Substitutions in a minibinder against a YwqK family antitoxin

The target is the toxin-antitoxin system YwqK family antitoxin from Helicobacter bilis.

Target sequence: MLLKSVLMGFLSFSILHADTLKECKTEADKISGCVVKEYDENGKLMAEIPYLNDLFHGDMKYYTEDKKLLALVKAENGKIISSKCFDDKVLTDKDLTEIRREDINIEQEINYLKEICLSNDSK

Starting binder sequence: MDLYEVYEALKRAYEEGVDEEEIMKLIKEARKIVEEIDFKDDRIYNVIYMLKHAKERKNDKEFREALKKFLELLKELIEKLEEKKKKQ

Every structure and outcome here reflects how a predictive model sees the interface, and none is a laboratory measurement.

Step 1. What does R31Y, in helix 2 of the starting binder, do to the interface?

Prediction: The modelled interface deteriorates sharply. Binder Arg31 lies against target Glu102 and forms a salt bridge with it. With tyrosine there, the binder cannot be placed reliably, perhaps because a neutral ring cannot replace that charge pairing.

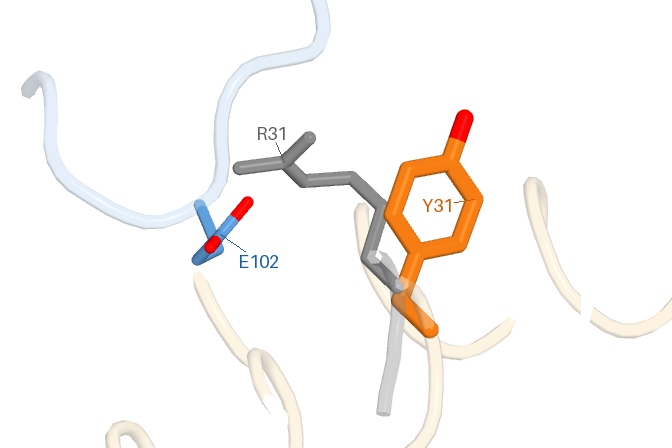
R31Y beside target Glu102, with the old side chain in gray, the new one in orange and the target in blue. Here and below, any dashes link polar atoms that lie close in one sampled model; only those that persist from model to model count as bonds in the text.

Step 2. How does R57M, in binder helix 3, compare with the starting design?

Prediction: It is strongly disfavored by the calculation. Binder Arg57 forms a salt bridge with target Glu38, though it also sits near the positive target Lys30. Methionine leaves the binding geometry uncertain, which suggests that the bridge is worth more than relief from that repulsion.

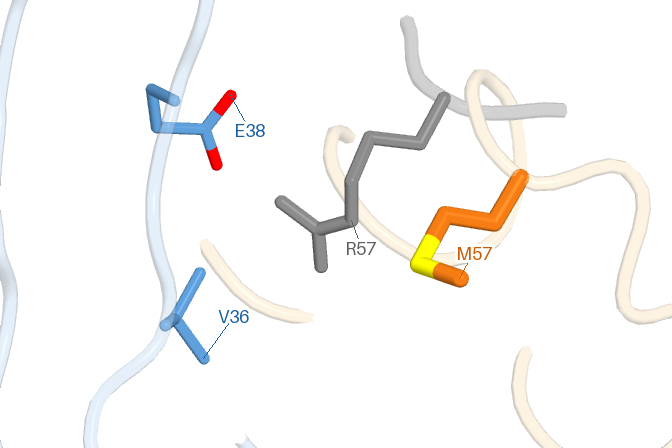
R57M with target Val36 and Glu38.

Step 3. What follows from E56V, one position earlier in that helix?

Prediction: A large deterioration of the modelled interface follows. Binder Glu56 rests on target Asn105 and hydrogen bonds to the backbone of target Ile106. Valine yields no dependable complex to inspect, but its short, branched side chain cannot hydrogen bond and suits helices poorly, and either could contribute.

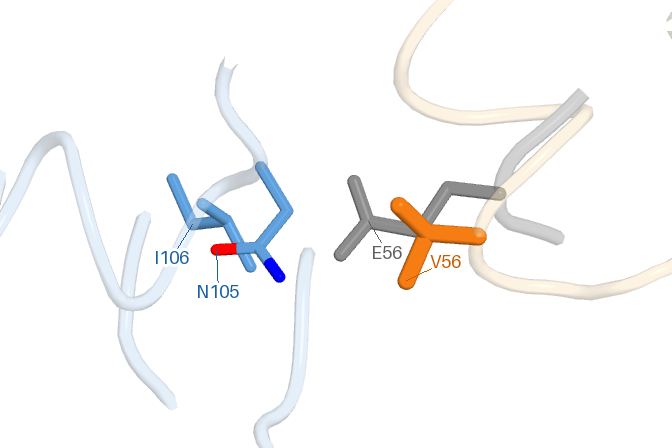
E56V with target Asn105 and Ile106.

Step 4. How does the binder fare with M24R in helix 2?

Prediction: The calculation disfavors it. Binder Met24 touches target Glu102, whereas arginine lies against target Asp103. Binder Tyr49 and His53 gain hydrogen bonds to target Glu38, but Tyr49 loses its bond to target Tyr62 and its contact with target Arg100. The rearrangement appears to cost more than it returns.

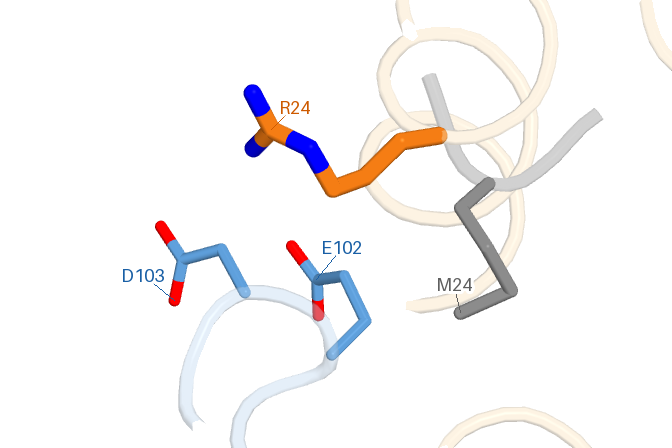
M24R with target Glu102 and Asp103.

Step 5. What is the effect of I48N in binder helix 3?

Prediction: This substitution is heavily disfavored. Binder Ile48 sits against target Glu102, and with asparagine the model finds no convincing placement. Even a charged residue has nonpolar carbons, and isoleucine may cover those of the glutamate better than a small polar side chain can.

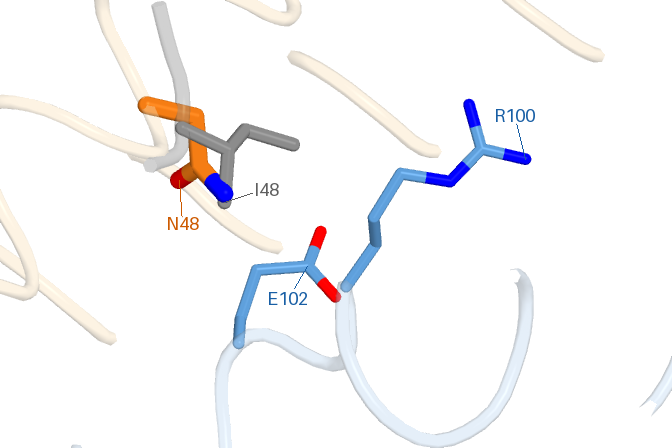
I48N with target Arg100 and Glu102.

Step 6. Does K52R, also in helix 3, change the picture?

Prediction: The modelled interface holds about level, and lysine is retained. Like binder Lys52, arginine hydrogen bonds to the backbone of target Ile99, Arg101 and Ile104 and forms a salt bridge with target Glu109. Binder His53 loses its bond to that glutamate, but either positive side chain seems able to serve this site.

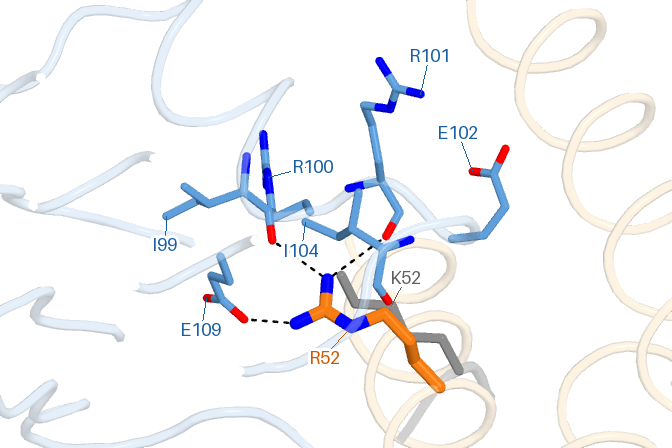
K52R with target Ile99, Arg101, Ile104 and Glu109 among the residues shown.

Step 7. What happens with R31V in helix 2?

Prediction: The modelled interface deteriorates. Valine only grazes target Glu102, where binder Arg31 supplies close contact and a salt bridge. The penalty is smaller than for tyrosine, but both results point to the value of a long, positive side chain here.

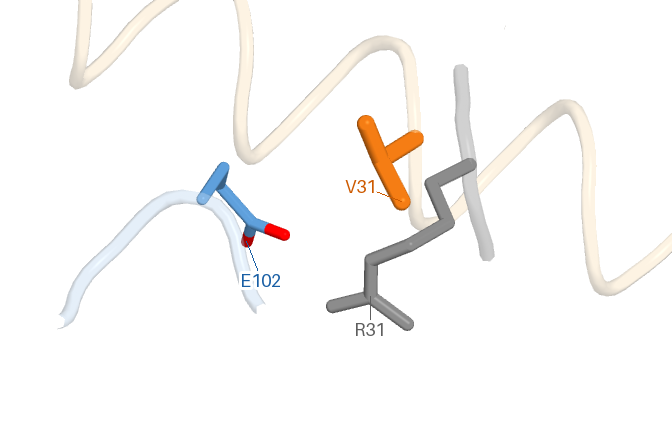
R31V with target Glu102.

Step 8. How does the calculation treat K69Y in binder helix 4?

Prediction: It disfavors the substitution. Binder Lys69 pairs with target Asp54, while tyrosine finds no lasting partner. Binder Asp42 and Asn46 pick up polar interactions with target Arg100, but these apparently do not make up for the missing salt bridge and other lost contacts.

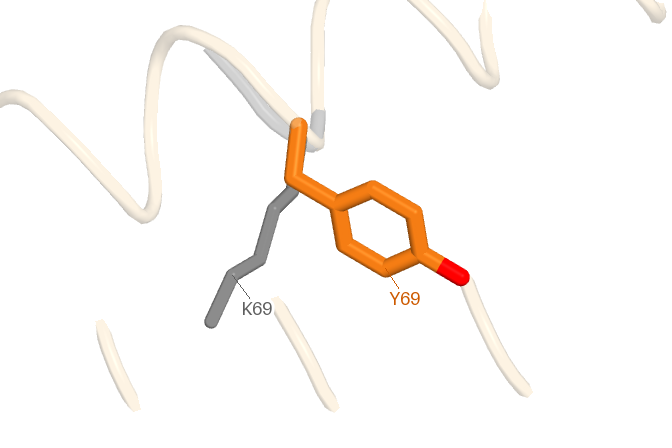
K69Y with the old binder laid onto the new pose and no target residue near enough to draw.

Step 9. What comes of R57K in helix 3?

Prediction: Lysine is disfavored. It keeps the charge of binder Arg57 but does not sustain the salt bridge to target Glu38, and binder Tyr49 loses its hydrogen bonds to target Tyr62 and Glu109. Arginine's reach and broad tip probably matter along with its charge.

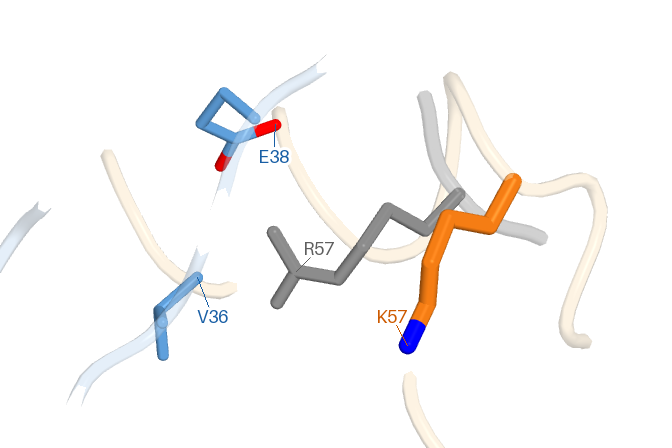
R57K with target Val36 and Glu38.

Step 10. Where does E35R, in helix 2, leave the design?

Prediction: The modelled interface deteriorates. Binder Glu35 only brushes target Thr97, and arginine makes no consistent contact, so direct interactions explain little. Binder Arg31, a helical turn away, stops nestling against target Glu102, possibly disturbed by its new positive neighbor.

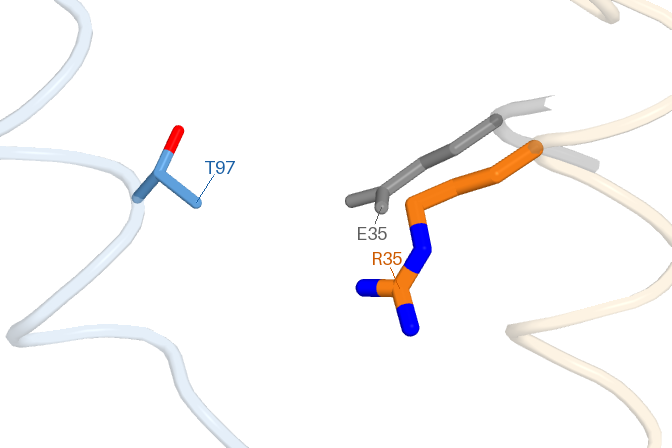
E35R with target Thr97.

Step 11. How does the interface respond to Y49N in helix 3?

Prediction: It deteriorates in the model. Binder Tyr49 fits against target Ile49, Phe56, Arg100 and Glu109, and hydrogen bonds to target Tyr62 and Glu109. Asparagine keeps only the Phe56 contact and is probably too short to span this partly hydrophobic, partly polar site.

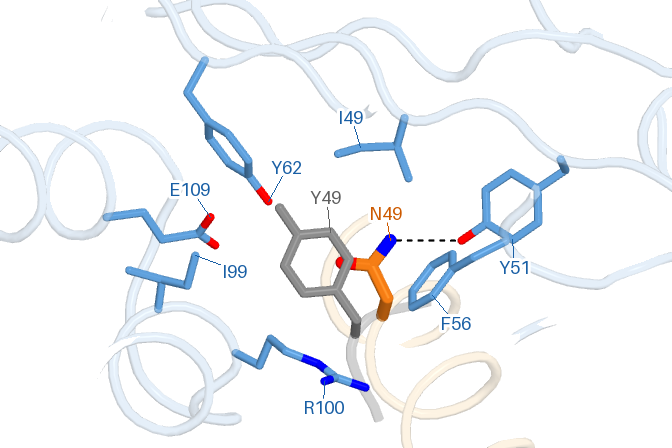
Y49N amid target residues including Ile49, Phe56, Tyr62, Arg100 and Glu109.

Step 12. What does E56L do in helix 3?

Prediction: The calculation disfavors leucine, though less severely than valine. Binder Glu56's contact with target Asn105 and its backbone hydrogen bond to target Ile106 give way to a faint touch on Ile106. Both hydrophobic replacements suggest that this position needs a polar tip.

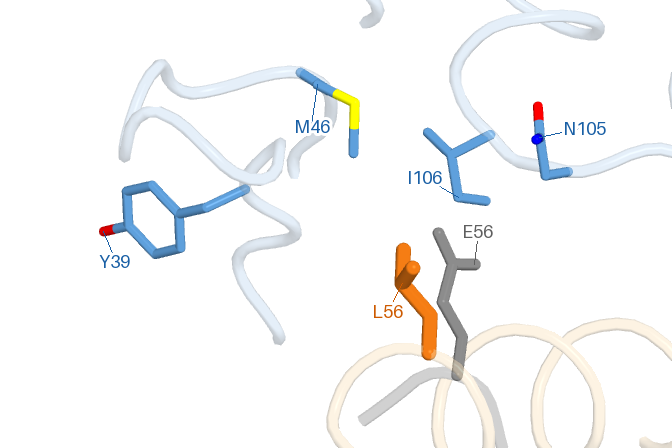
E56L with target Tyr39, Met46, Asn105 and Ile106.

Step 13. What results from the charge reversal E62K in helix 4?

Prediction: The modelled interface deteriorates greatly. Binder Glu62 forms a salt bridge with target Lys30 while lying near the negative target Glu27. Lysine might in principle pair with Glu27, yet the binder's position becomes uncertain. Pairing with Lys30 seems to matter more.

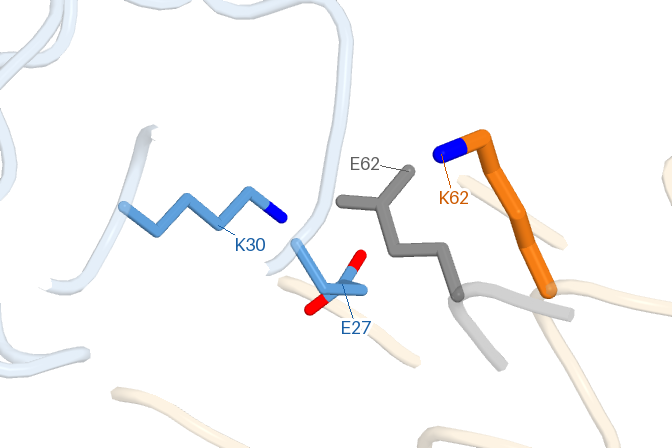
E62K with target Glu27 and Lys30.

Step 14. How does I48R fare in helix 3?

Prediction: It is strongly disfavored. Although binder Ile48 touches the acidic target Glu102, a positive replacement gives no trustworthy arrangement of the complex. Taken with the asparagine result, this suggests a need for compact nonpolar packing.

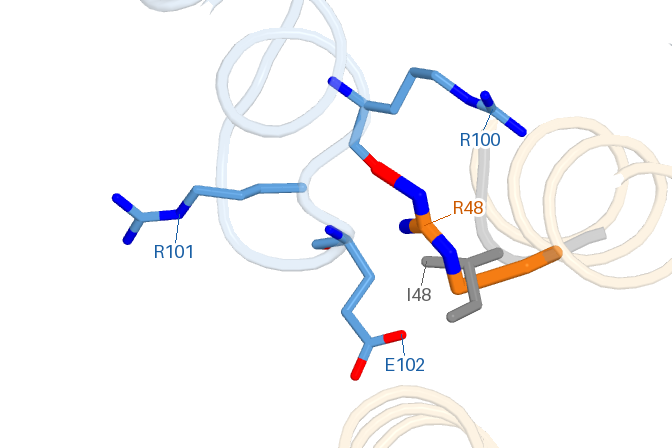
I48R with target Arg100, Arg101 and Glu102.

Step 15. What is the effect of E56Q in helix 3?

Prediction: The modelled interface improves, and this variant replaces the starting binder as the best design so far. Glutamine preserves the contact with target Asn105 and the backbone hydrogen bond to target Ile106, while binder His53 gains a hydrogen bond to target Glu38. Shedding a negative charge near that acidic residue plausibly helps, provided the length and polarity missing from valine and leucine are kept.

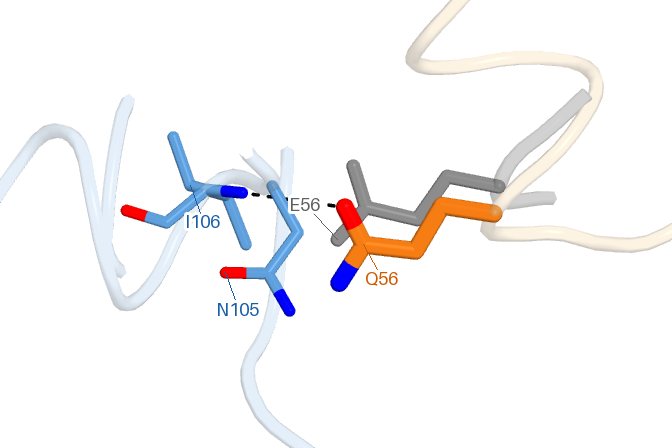
E56Q with target Asn105 and Ile106.

Step 16. With E56Q carried forward, what does L73R do in helix 4?

Prediction: The calculation shows no real preference, so the substitution is not kept. Binder Leu73 has no persistent contact with the target, and arginine merely skims target Asp54 and Leu55. The position seems too peripheral to contribute much.

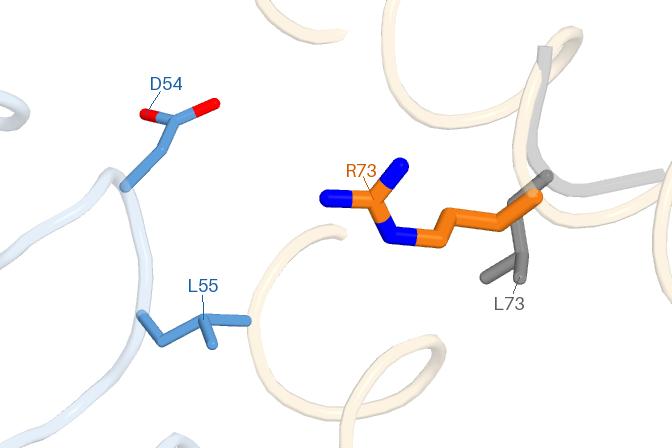
L73R with target Asp54 and Leu55.

Step 17. How does E62F, in helix 4, compare with the best design so far?

Prediction: Phenylalanine is disfavored. Its ring settles against target Cys24, Thr26 and Lys30, but binder Glu62's salt bridge to Lys30 is gone, and binder Tyr49 loses contact with target Ile49. As with lysine, removing the repulsion from target Glu27 apparently fails to repay the lost bridge.

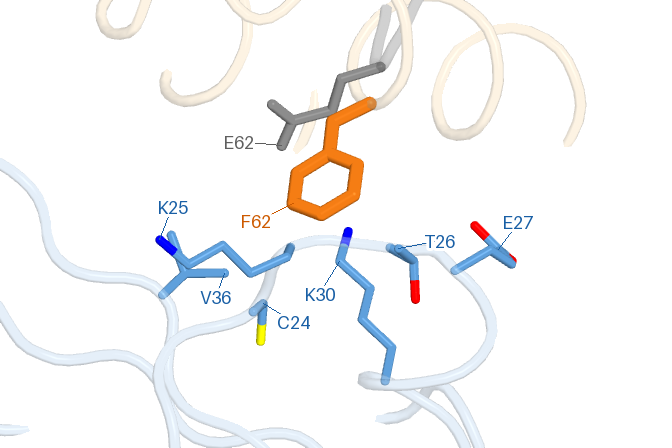
E62F with nearby target residues including Cys24, Thr26, Glu27 and Lys30.

Step 18. What happens with Y45D in helix 3?

Prediction: It is favored by the calculation and joins E56Q in the best design so far. Binder Tyr45 simply leans on target Arg100, whereas aspartate keeps that contact and adds a salt bridge, the likely source of the gain. Binder Arg31 also gains a hydrogen bond to the Arg100 backbone, and binder Asp42 and Gln56 now rest against target Gly78 and Ile106, respectively.

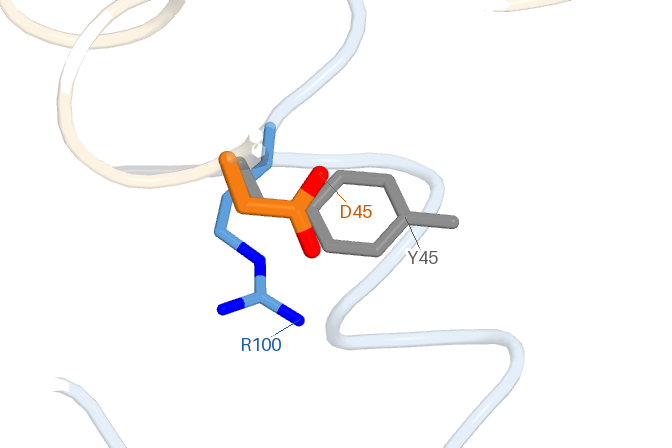
Y45D with target Arg100.

Step 19. What does Y49A, in helix 3, do to the design carrying Y45D and E56Q?

Prediction: The modelled interface deteriorates steeply, and tyrosine stays. Alanine hardly reaches target Phe56 and gives up binder Tyr49's broad packing and its hydrogen bonds to target Tyr62 and Glu109. Binder Asn46 also loses its hold on Phe56. Like asparagine, alanine probably leaves this site underfilled.

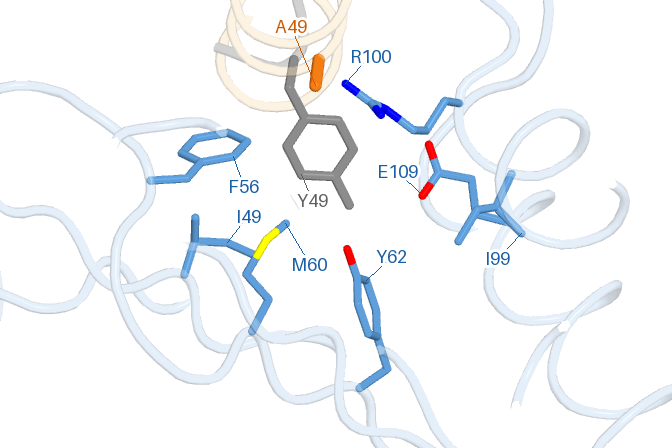
Y49A amid target residues including Ile49, Phe56, Tyr62, Arg100 and Glu109.

The best design overall carries Y45D and E56Q. The calculation strongly favors it over the starting binder, and its interface is predicted with confidence.

Final binder sequence: MDLYEVYEALKRAYEEGVDEEEIMKLIKEARKIVEEIDFKDDRIDNVIYMLKHAKQRKNDKEFREALKKFLELLKELIEKLEEKKKKQ

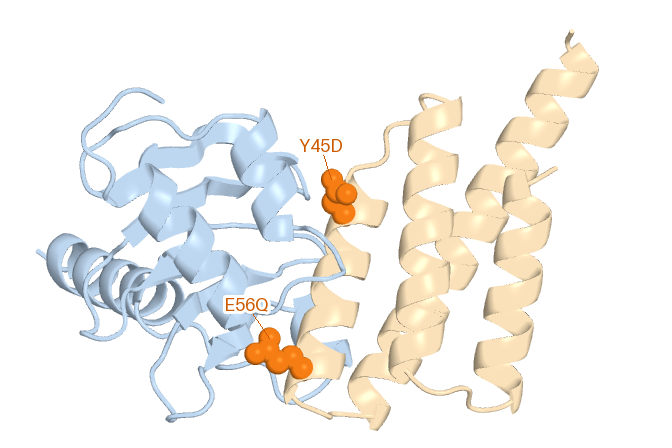
The whole final complex, with the target in pale blue, the binder in pale orange and the side chains changed by Y45D and E56Q as orange spheres.

Against this target, the predictions favor an interface centered on binder helix 3. Position 49 calls for tyrosine, with a ring to meet target Ile49 and Phe56 and a hydroxyl to reach target Tyr62 and Glu109. The target stretch from Ile99 to Glu109 is best met by an acid at binder position 45, nonpolar isoleucine at 48, lysine or arginine at 52, and neutral, polar glutamine at 56. Around that center, the predictions favor matched charges: binder Arg31 with target Glu102, binder Arg57 with target Glu38, binder Glu62 with target Lys30, and binder Lys69 with target Asp54.

They disfavor trading those salt bridges for hydrophobic or aromatic side chains, shrinking binder Tyr49, making position 48 polar or making position 56 hydrophobic. They also give no support to adding positive charge merely because a target acid is nearby: arginine is disfavored at binder positions 24 and 48, and even lysine does not stand in for Arg57. A charge appears to help only when its side chain reaches a partner without upsetting the neighboring contacts.